Scientist: The target is a DUF4412 domain-containing protein from Acidobacteriota, and the binder is a nanobody.

The target sequence is MKILRSVQILLLFMLASTGVWATGAHNFHTSLTRIDFKKDDKVLEISTQLFKHDLLPLLEKKLGKRVELDQTPGIDAVIFEYLNANFVLTDKSGEVKKLVWVGMEADVESVRVFFKTDSANGPDGYSLRNTLFFESFPEQSNLVICHFNGKKADLAFKVGDKTKTITANKRESTK

The starting nanobody is QVQLQESGGGLVQPGGSLRLSCAASGTIEDSLMLGWYRQAPGKERELVASILRTLKTNYAESVEGRFTISRDNVKNTLYLQMNSLKPEDTAMYYCRDFYTNSWGQGTQVTVSS

Co-folded model of the target and the binder:
């Protein structure tokens, strides 16, 4: 009984690894976001790094075709539509902030998406929902660091998390 | 701008161990994701291990169980403990801060039989 179970487990792992583990070093599932408050401009500048091994399969499923980031017409609008659905920032008054596309950069492994939103006094007390790739990966981690008025806030979102409030880290107060 | 500097490489026999260090010129506490890459002669640079700010780790299959990544936010240092080294681990090893896209200059690891 145990020997047969062990052989089945080994065979399943070997079969799975021929397809999935060929990208084992590339199978981490994380998004990385930095939010910077630019007080003089009254704007939040936001950049989100998305890894191609997570993003390209999602885009290809949505569009029903192979995606080439530098050649597929309108791909930035598709990416931004996905971002708008899964990265939702709400101010203290309960108003959803309008995100404005700035641009994107791609390298071998990742895409950095740049966008912004107006903020008169900064993001302290805002609510954030970050559900990027939750529909794809149960182990997804979405990390955010926010800098404003000499303070920092960090947030981490895992599948099952909802909104979280942007509040300055208590570690910053140790002066 | 944060600068990264690796150390701890060297020549070691198969089965041996090395501990790589990556010292940052500033705080790494805000670094959301850090990692170690390696590049063997004639090969592309590959991710070996990564660690999130939450301390969640990920490893290349070829090193899992033998290598351990860790970070010390007090000393602003990233580590790679490499055990049971094989000739195939011979490479230049680089540390990276993924978000700032900052790289160290590398430290050579040579495993010769």
């Amino acid at each position: 009984m145990k020997i047969l179970r062990s052989v089945q487990i080994l065979l399943l792992f070997m079969l799975a690894s021929t397809g999935v583990w060929a990208t084992g070093a590339h199978n981490f599932h994380t998004s990385l976001t930095r939010i910077d408050f630019k007080k003089d401009d009254k704007v939040l500048e936001i950049s989100t790094q998305l890894f191609k091994h997570d993003l390209l399969p999602l885009l290809e499923k949505k569009l029903g075709k192979r995606v080439e980031l530098d050649q597929t017409p309108g791909i930035d609008a598709v990416i931004f539509e996905y971002l708008n659905a899964n990265f939702v920032l709400t101010d203290k008054s309960g108003e959803v902030k309008k995100l404005v596309w700035v641009g994107m950069e791609a390298d071998v492994e990742s895409v950095r998406v740049f966008f912004k939103t107006d903020s008169a006094n900064g993001p302290d007390g805002y609510s954030l929902r970050n559900t990027l790739f939750f529909e794809s990966f149960p182990e997804q981690s979405n990390l955010v660091i926010c800098h404003f008025n000499g303070k920092k806030a960090d947030l981490a979102f895992k599948v099952g998390d909802k909104t979280k409030t942007i509040t300055a880290n208590k570690r910053e107060s140790t002066k | 701008q944060v600068q990264l500097q690796e150390s701890g490489g060297g020549l070691v026999q198969p089965g041996g161990s090395l501990r790589l260090s990556c010292a940052a010129s500033g705080t790494i506490e805000d670094s959301l994701m850090l990692g170690w890459y390696r590049q063997a002669p004639g090969k592309e640079r590959e991710l070996v291990a990564s660690i999130l700010r939450t301390l969640k780790t990920n490893y290349a299959e070829s090193v899992e169980g033998r290598f351990t990544i860790s970070r010390d936010n007090v000393k602003n240092t990233l580590y790679l403990q490499m055990n049971s080294l094989k000739p195939e681990d011979t490479a230049m090893y680089y540390c990276r801060d993924f978000y700032t896209n900052s790289w160290g200059q590398g430290t050579q690891v040579t495993v010769s039989s």

What is the site like?

Colleague: It is a face of beta strands with adjoining loops. Target Leu32, Phe51, Leu143 and Ile145, with Phe28 on a loop, offer hydrophobic surface, accompanied by charged residues such as Arg34, Glu109, Arg112, Lys152 and Asp154. All structures here, and all verdicts on whether binding rises, falls or holds, are computed rather than measured. Numbering runs sequentially along each chain, with no antibody scheme.

Scientist: Is this binder improved by L52I?

Colleague: It appears not; predicted binding worsens sharply. In CDR2, binder Leu52 rests against target Leu143, whereas the isoleucine variant has no reliable placement. Branching nearer the backbone may spoil the fit.

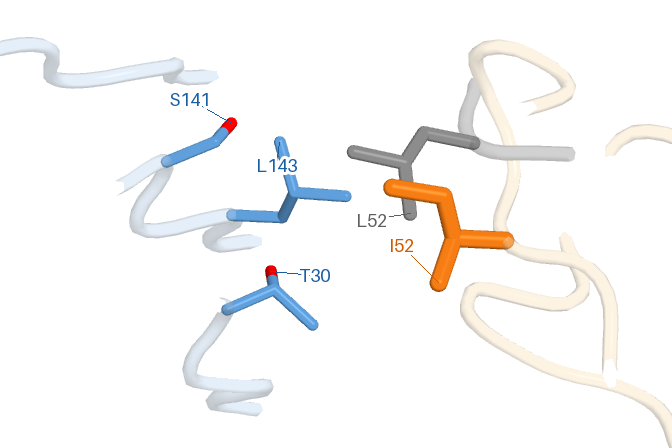
L52I with target Thr30, Ser141 and Leu143, showing the old side chain in gray, the new in orange and target residues in blue. Dashes in these pictures mark polar contacts in a single prediction; the description keeps to bonds found in a majority of the models.

Scientist: Might the N58Y variant be expected to bind more poorly?

Colleague: Yes, poorer binding is expected than for the start. Binder Asn58 in CDR2 lies against target Phe28. With the larger tyrosine, the complex is too uncertain for contacts to explain the loss.

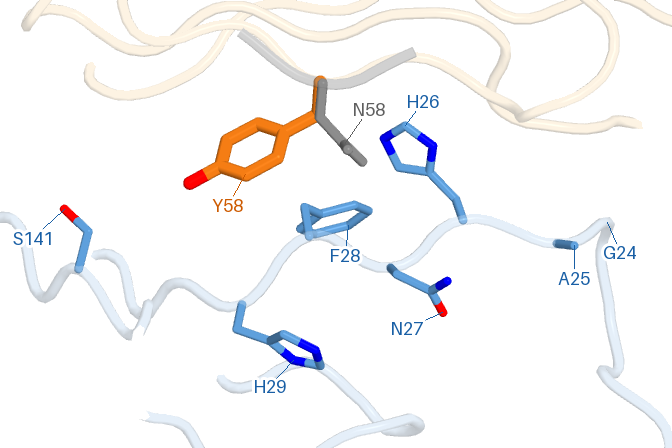
N58Y beside the target loop containing His26, Asn27 and Phe28.

Scientist: How does E29R+T54D stack up against the starting design?

Colleague: Far behind in predicted binding, without a dependable pose. Binder Glu29 in CDR1 has no stable target partner, and Thr54 in CDR2 only grazes target Leu143 and Ala156. A carboxylate near those nonpolar groups could be costly, but the two edits cannot be separated.

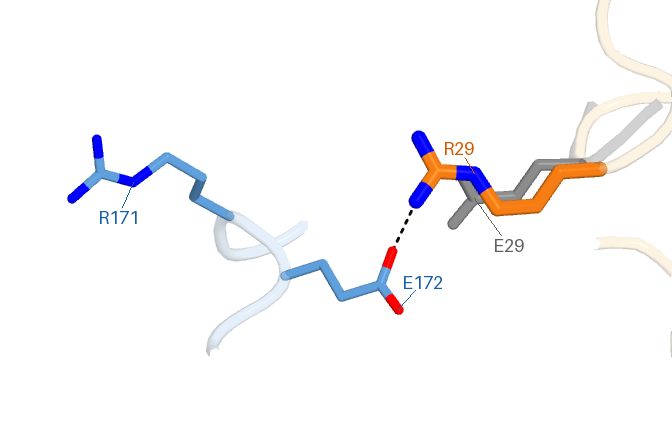
E29R with target Arg171 and Glu172.

Scientist: Is R53L predicted to strengthen or weaken binding?

Colleague: To strengthen it greatly, making this the best design so far. Binder Arg53 in CDR2 forms a salt bridge with target Asp154, while leucine merely brushes Asp154 and Leu143. Those contacts hardly explain so large a gain. Perhaps the bridge does not repay the cost of stripping water from arginine at the edge of a hydrophobic patch.

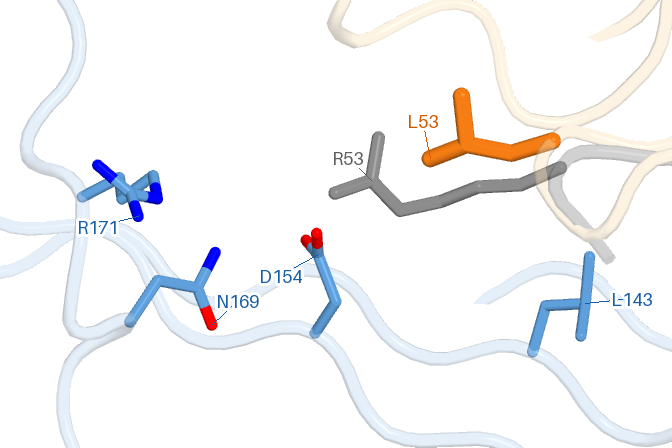
R53L with target Leu143, Asp154, Asn169 and Arg171.

Scientist: I only have budget for variants that improve binding. On top of R53L, does L32N qualify?

Colleague: It doesn't; predicted binding falls steeply. Binder Leu32 in CDR1 nestles among the target's Leu32, Leu143 and Ile145. Asparagine retains only target Leu32, and binder Tyr99 loses a backbone hydrogen bond to target Arg112. A polar amide probably suits this greasy patch poorly.

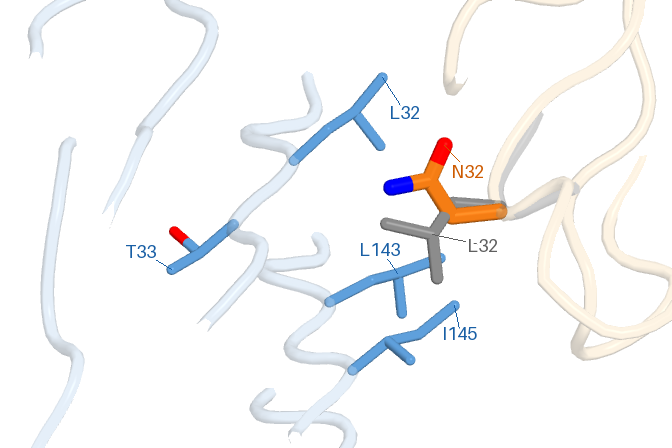
L32N with target Leu32, Thr33, Leu143 and Ile145.

Scientist: Would the binder bind better or worse after N58S?

Colleague: Neither, by prediction. In the R53L design, binder Asn58 hydrogen-bonds to the backbone of target Asn27 and touches Phe28. Serine, also small and polar, does both, which may be why losing the packing against Asn27 matters little. The edit is not kept.

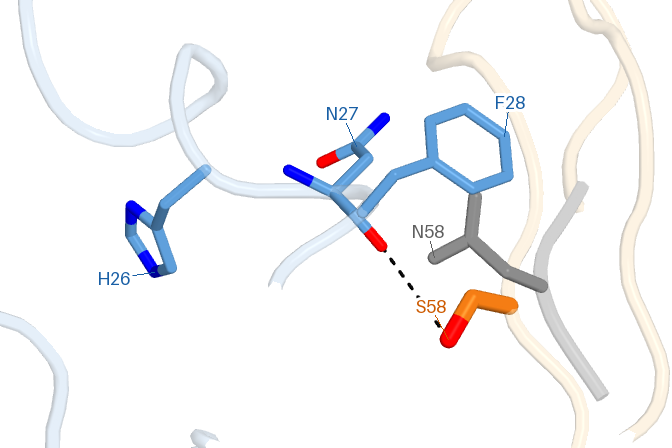
N58S with target His26, Asn27 and Phe28.

Scientist: Does L52F improve the R53L design?

Colleague: Apparently not; modelled binding is much worse. Replacing the leucine that meets target Leu143 with an aromatic ring leaves no trustworthy pose. Together with L52I, this suggests that binder position 52 needs leucine's shape as well as its hydrophobicity.

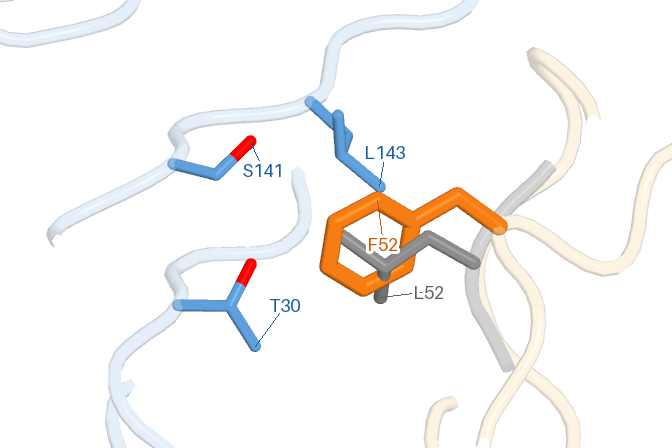
L52F with target Thr30, Ser141 and Leu143.

Scientist: Should I expect poorer binding from F98M?

Colleague: No; predicted binding is similar. Binder Phe98 in CDR3 leans on target Phe51, while methionine meets Phe28 and keeps the backbone hydrogen bond to target Gln49. Binder Leu53 and Tyr99 gain contacts, but Asn58 loses its hydrogen bond to target Asn27. These changes may cancel, and Phe98 stays.

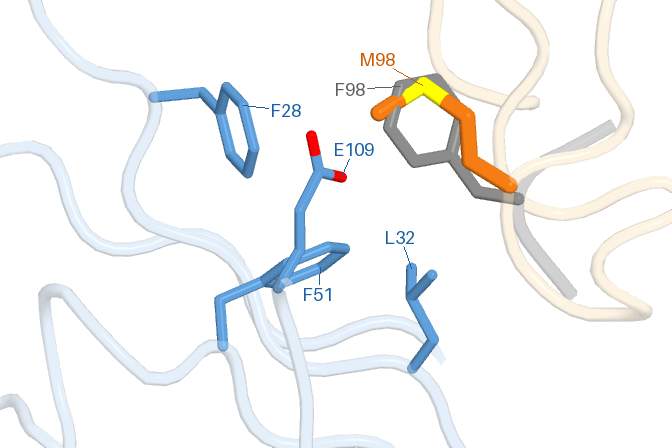
F98M with target Phe28, Leu32, Phe51 and Glu109.

Scientist: How does L32M compare with the best design so far?

Colleague: It is predicted to come out ahead, so L32M+R53L is carried forward. Methionine preserves leucine's contacts with target Leu32, Leu143 and Ile145 and also reaches Thr33. Its longer, flexible, nonpolar chain may fill the patch better. Binder Leu53 now meets target Ile145, and binder Tyr99 meets target Leu32 and Gln49, though binder Asn58 loses its bond to target Asn27.

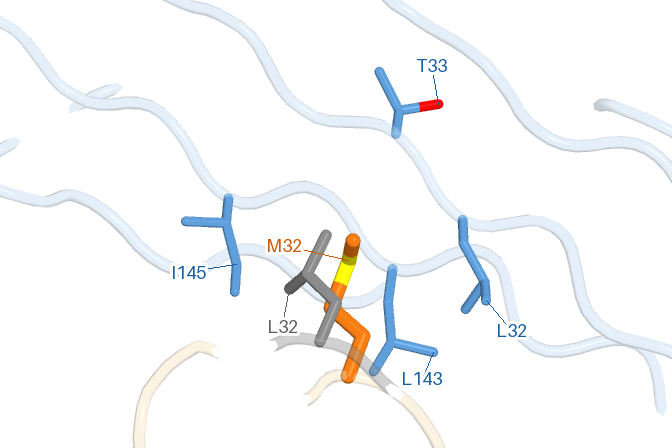
L32M with target Leu32, Thr33, Leu143 and Ile145.

Scientist: Is R96N predicted to strengthen binding or weaken it?

Colleague: To weaken it. Binder Arg96 in CDR3 forms a salt bridge with target Glu109, while the short, neutral asparagine finds no lasting partner. This charge pair appears worth keeping.

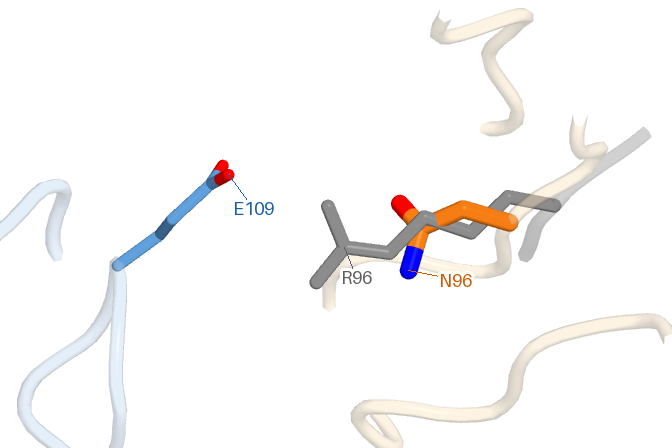
R96N with target Glu109.

Scientist: Does S31M+T100S earn a place in my budget?

Colleague: It doesn't; computed binding is flat. Binder position 31 in CDR1 makes no consistent contact either way, and position 100 in CDR3 goes from none to skimming target Arg112. Binder Asp30 gains packing against target Arg34 but loses its salt bridge to Lys152, and binder Leu53 leaves target Ile145. Neither edit is kept.

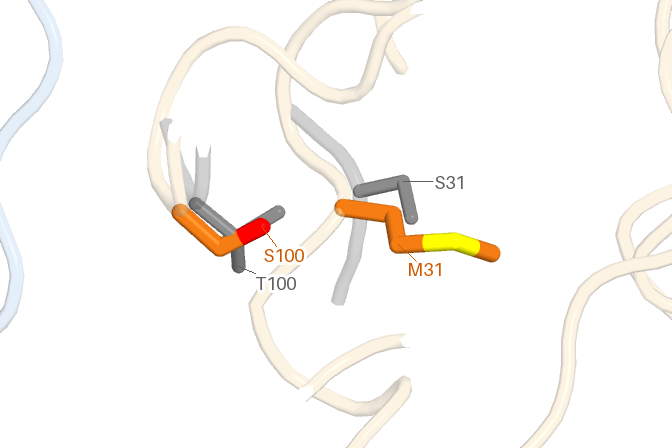
S31M+T100S, with no target residue near enough to be drawn.

Scientist: Would binding be better or worse after D30T?

Colleague: Much worse, the prediction says. Binder Asp30 in CDR1 forms salt bridges with target Arg34 and Lys152, hydrogen-bonds to His147 and touches Ile145. Threonine holds none of these. The nanobody shifts, and its framework residues Tyr37 and Leu47 lose, respectively, a hydrogen bond to target Glu109 and contact with Phe28. The carboxylate probably anchors the whole pose.

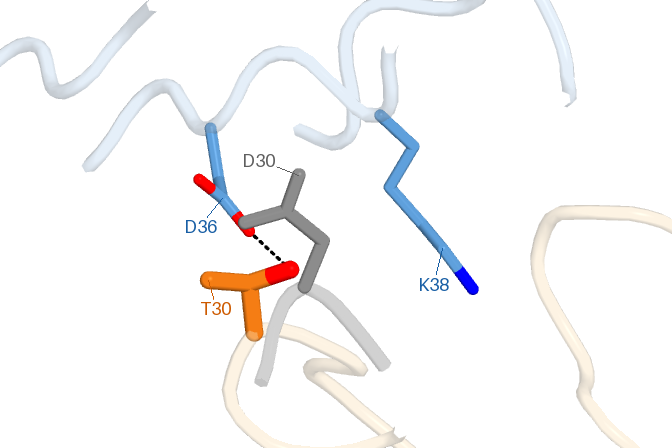
D30T with target Asp36 and Lys38, the old binder laid onto the new pose.

Scientist: Is the binder improved by Y99N+N101M?

Colleague: It appears not; predicted binding worsens. In CDR3, binder Tyr99 lies against target Leu32, Arg34, Gln49 and Arg112 and hydrogen-bonds to Ser47. Asparagine keeps only the backbone bond to Arg112. Binder Met101 settles against target Asp107, which Asn101 scarcely reaches. Losing the ring is a plausible cause, though neither edit is seen alone.

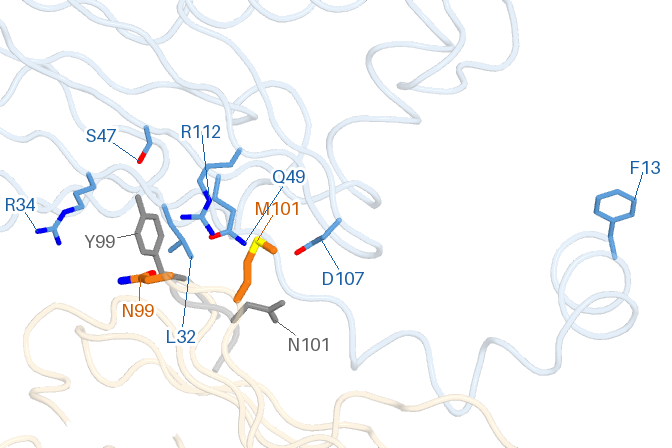
Y99N+N101M with target Leu32, Arg34, Ser47, Gln49, Asp107 and Arg112.

Scientist: Might N58Y+Y99F be expected to bind more poorly?

Colleague: No; it is expected to bind better, and becomes the best design so far. Binder Tyr58 adds target Asn27 to the existing Phe28 contact. Binder Phe99 gives up the hydrogen bond to target Ser47 and packing against Arg112, but covers Leu32, Arg34, Ser47 and Gln49 and keeps the backbone bond to Arg112. N58Y alone is unfavorable in the starting design, but the background differs here, so neither edit can take the credit.

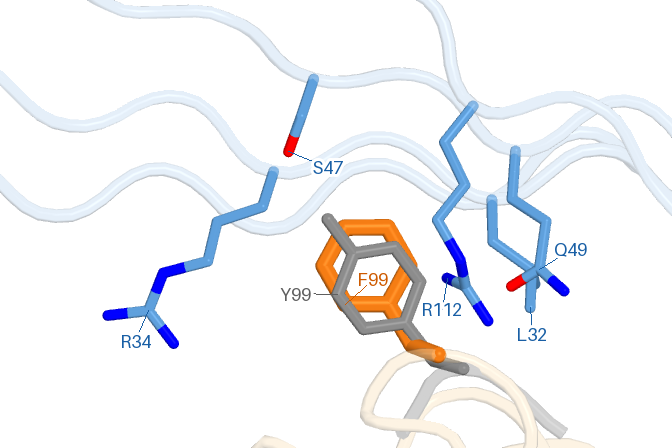
Y99F with target Leu32, Arg34, Ser47, Gln49 and Arg112.

Scientist: Where does F99L stand against that design?

Colleague: Behind it in predicted binding, so Phe99 stays. Leucine retains the backbone bond to target Arg112 but loses the ring's packing against Leu32, Arg34, Ser47 and Gln49. As with asparagine there, this suggests that a broad aromatic face matters.

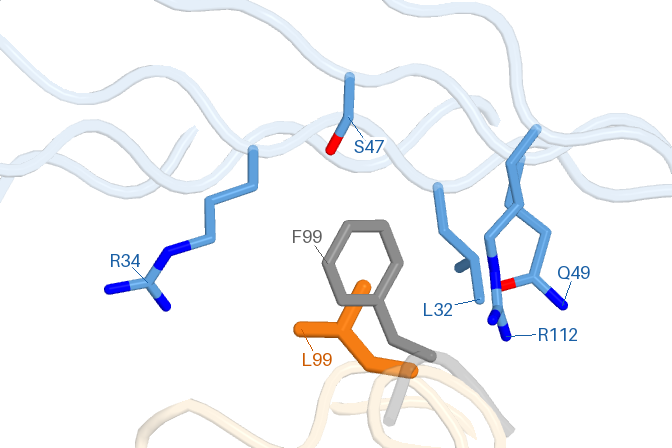
F99L with target Leu32, Arg34, Ser47, Gln49 and Arg112.

Scientist: Is M32D+T54K predicted to strengthen or weaken binding?

Colleague: To weaken it severely, leaving no credible placement. Binder Met32 contacts target Leu32, Thr33, Leu143, Val144 and Ile145, and binder Thr54 touches Leu143. Both edits bring charge to largely nonpolar surface, which is probably costly, but their shares are unknown.

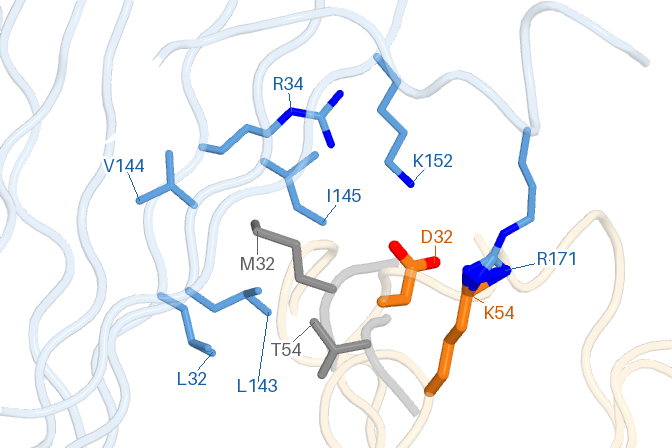
M32D+T54K with target Leu32, Arg34, Leu143, Val144, Ile145 and Lys152.

Scientist: Which design is best overall?

Colleague: L32M+R53L+N58Y+Y99F, which has a confidently modelled interface and is predicted to bind far better than the start.

Its sequence is QVQLQESGGGLVQPGGSLRLSCAASGTIEDSMMLGWYRQAPGKERELVASILLTLKTYYAESVEGRFTISRDNVKNTLYLQMNSLKPEDTAMYYCRDFFTNSWGQGTQVTVSS

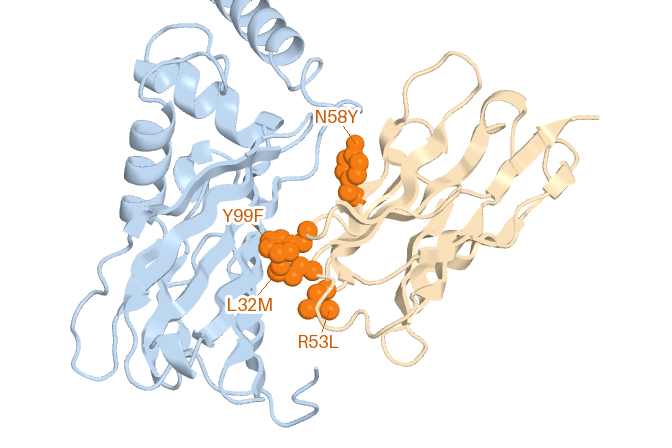
The final complex, with the target pale blue, the binder pale orange and side chains differing from the start as orange spheres.

Scientist: What does this target want from a binder?

Colleague: The predictions favor nonpolar side chains over the target's Leu32, Leu143 and Ile145 patch: methionine at binder position 32 and leucines at 52 and 53. They also favor an aromatic ring at binder 99, binder Asp30 facing target Arg34, His147 and Lys152, and binder Arg96 facing target Glu109. Binder Met33, Tyr37, Leu47 and Lys56 make contacts too, but are never varied.

Binder position 98 tolerates methionine and 58 tolerates serine, while tyrosine at 58 appears in an improved design only alongside Y99F. The predictions argue against asparagine and probably charge at 32, isoleucine or phenylalanine at 52, dropping the ring at 99, and removing the charges at 30 and 96. Each salt bridge needs judging separately, since giving up the one at binder 53 accompanies a large predicted gain.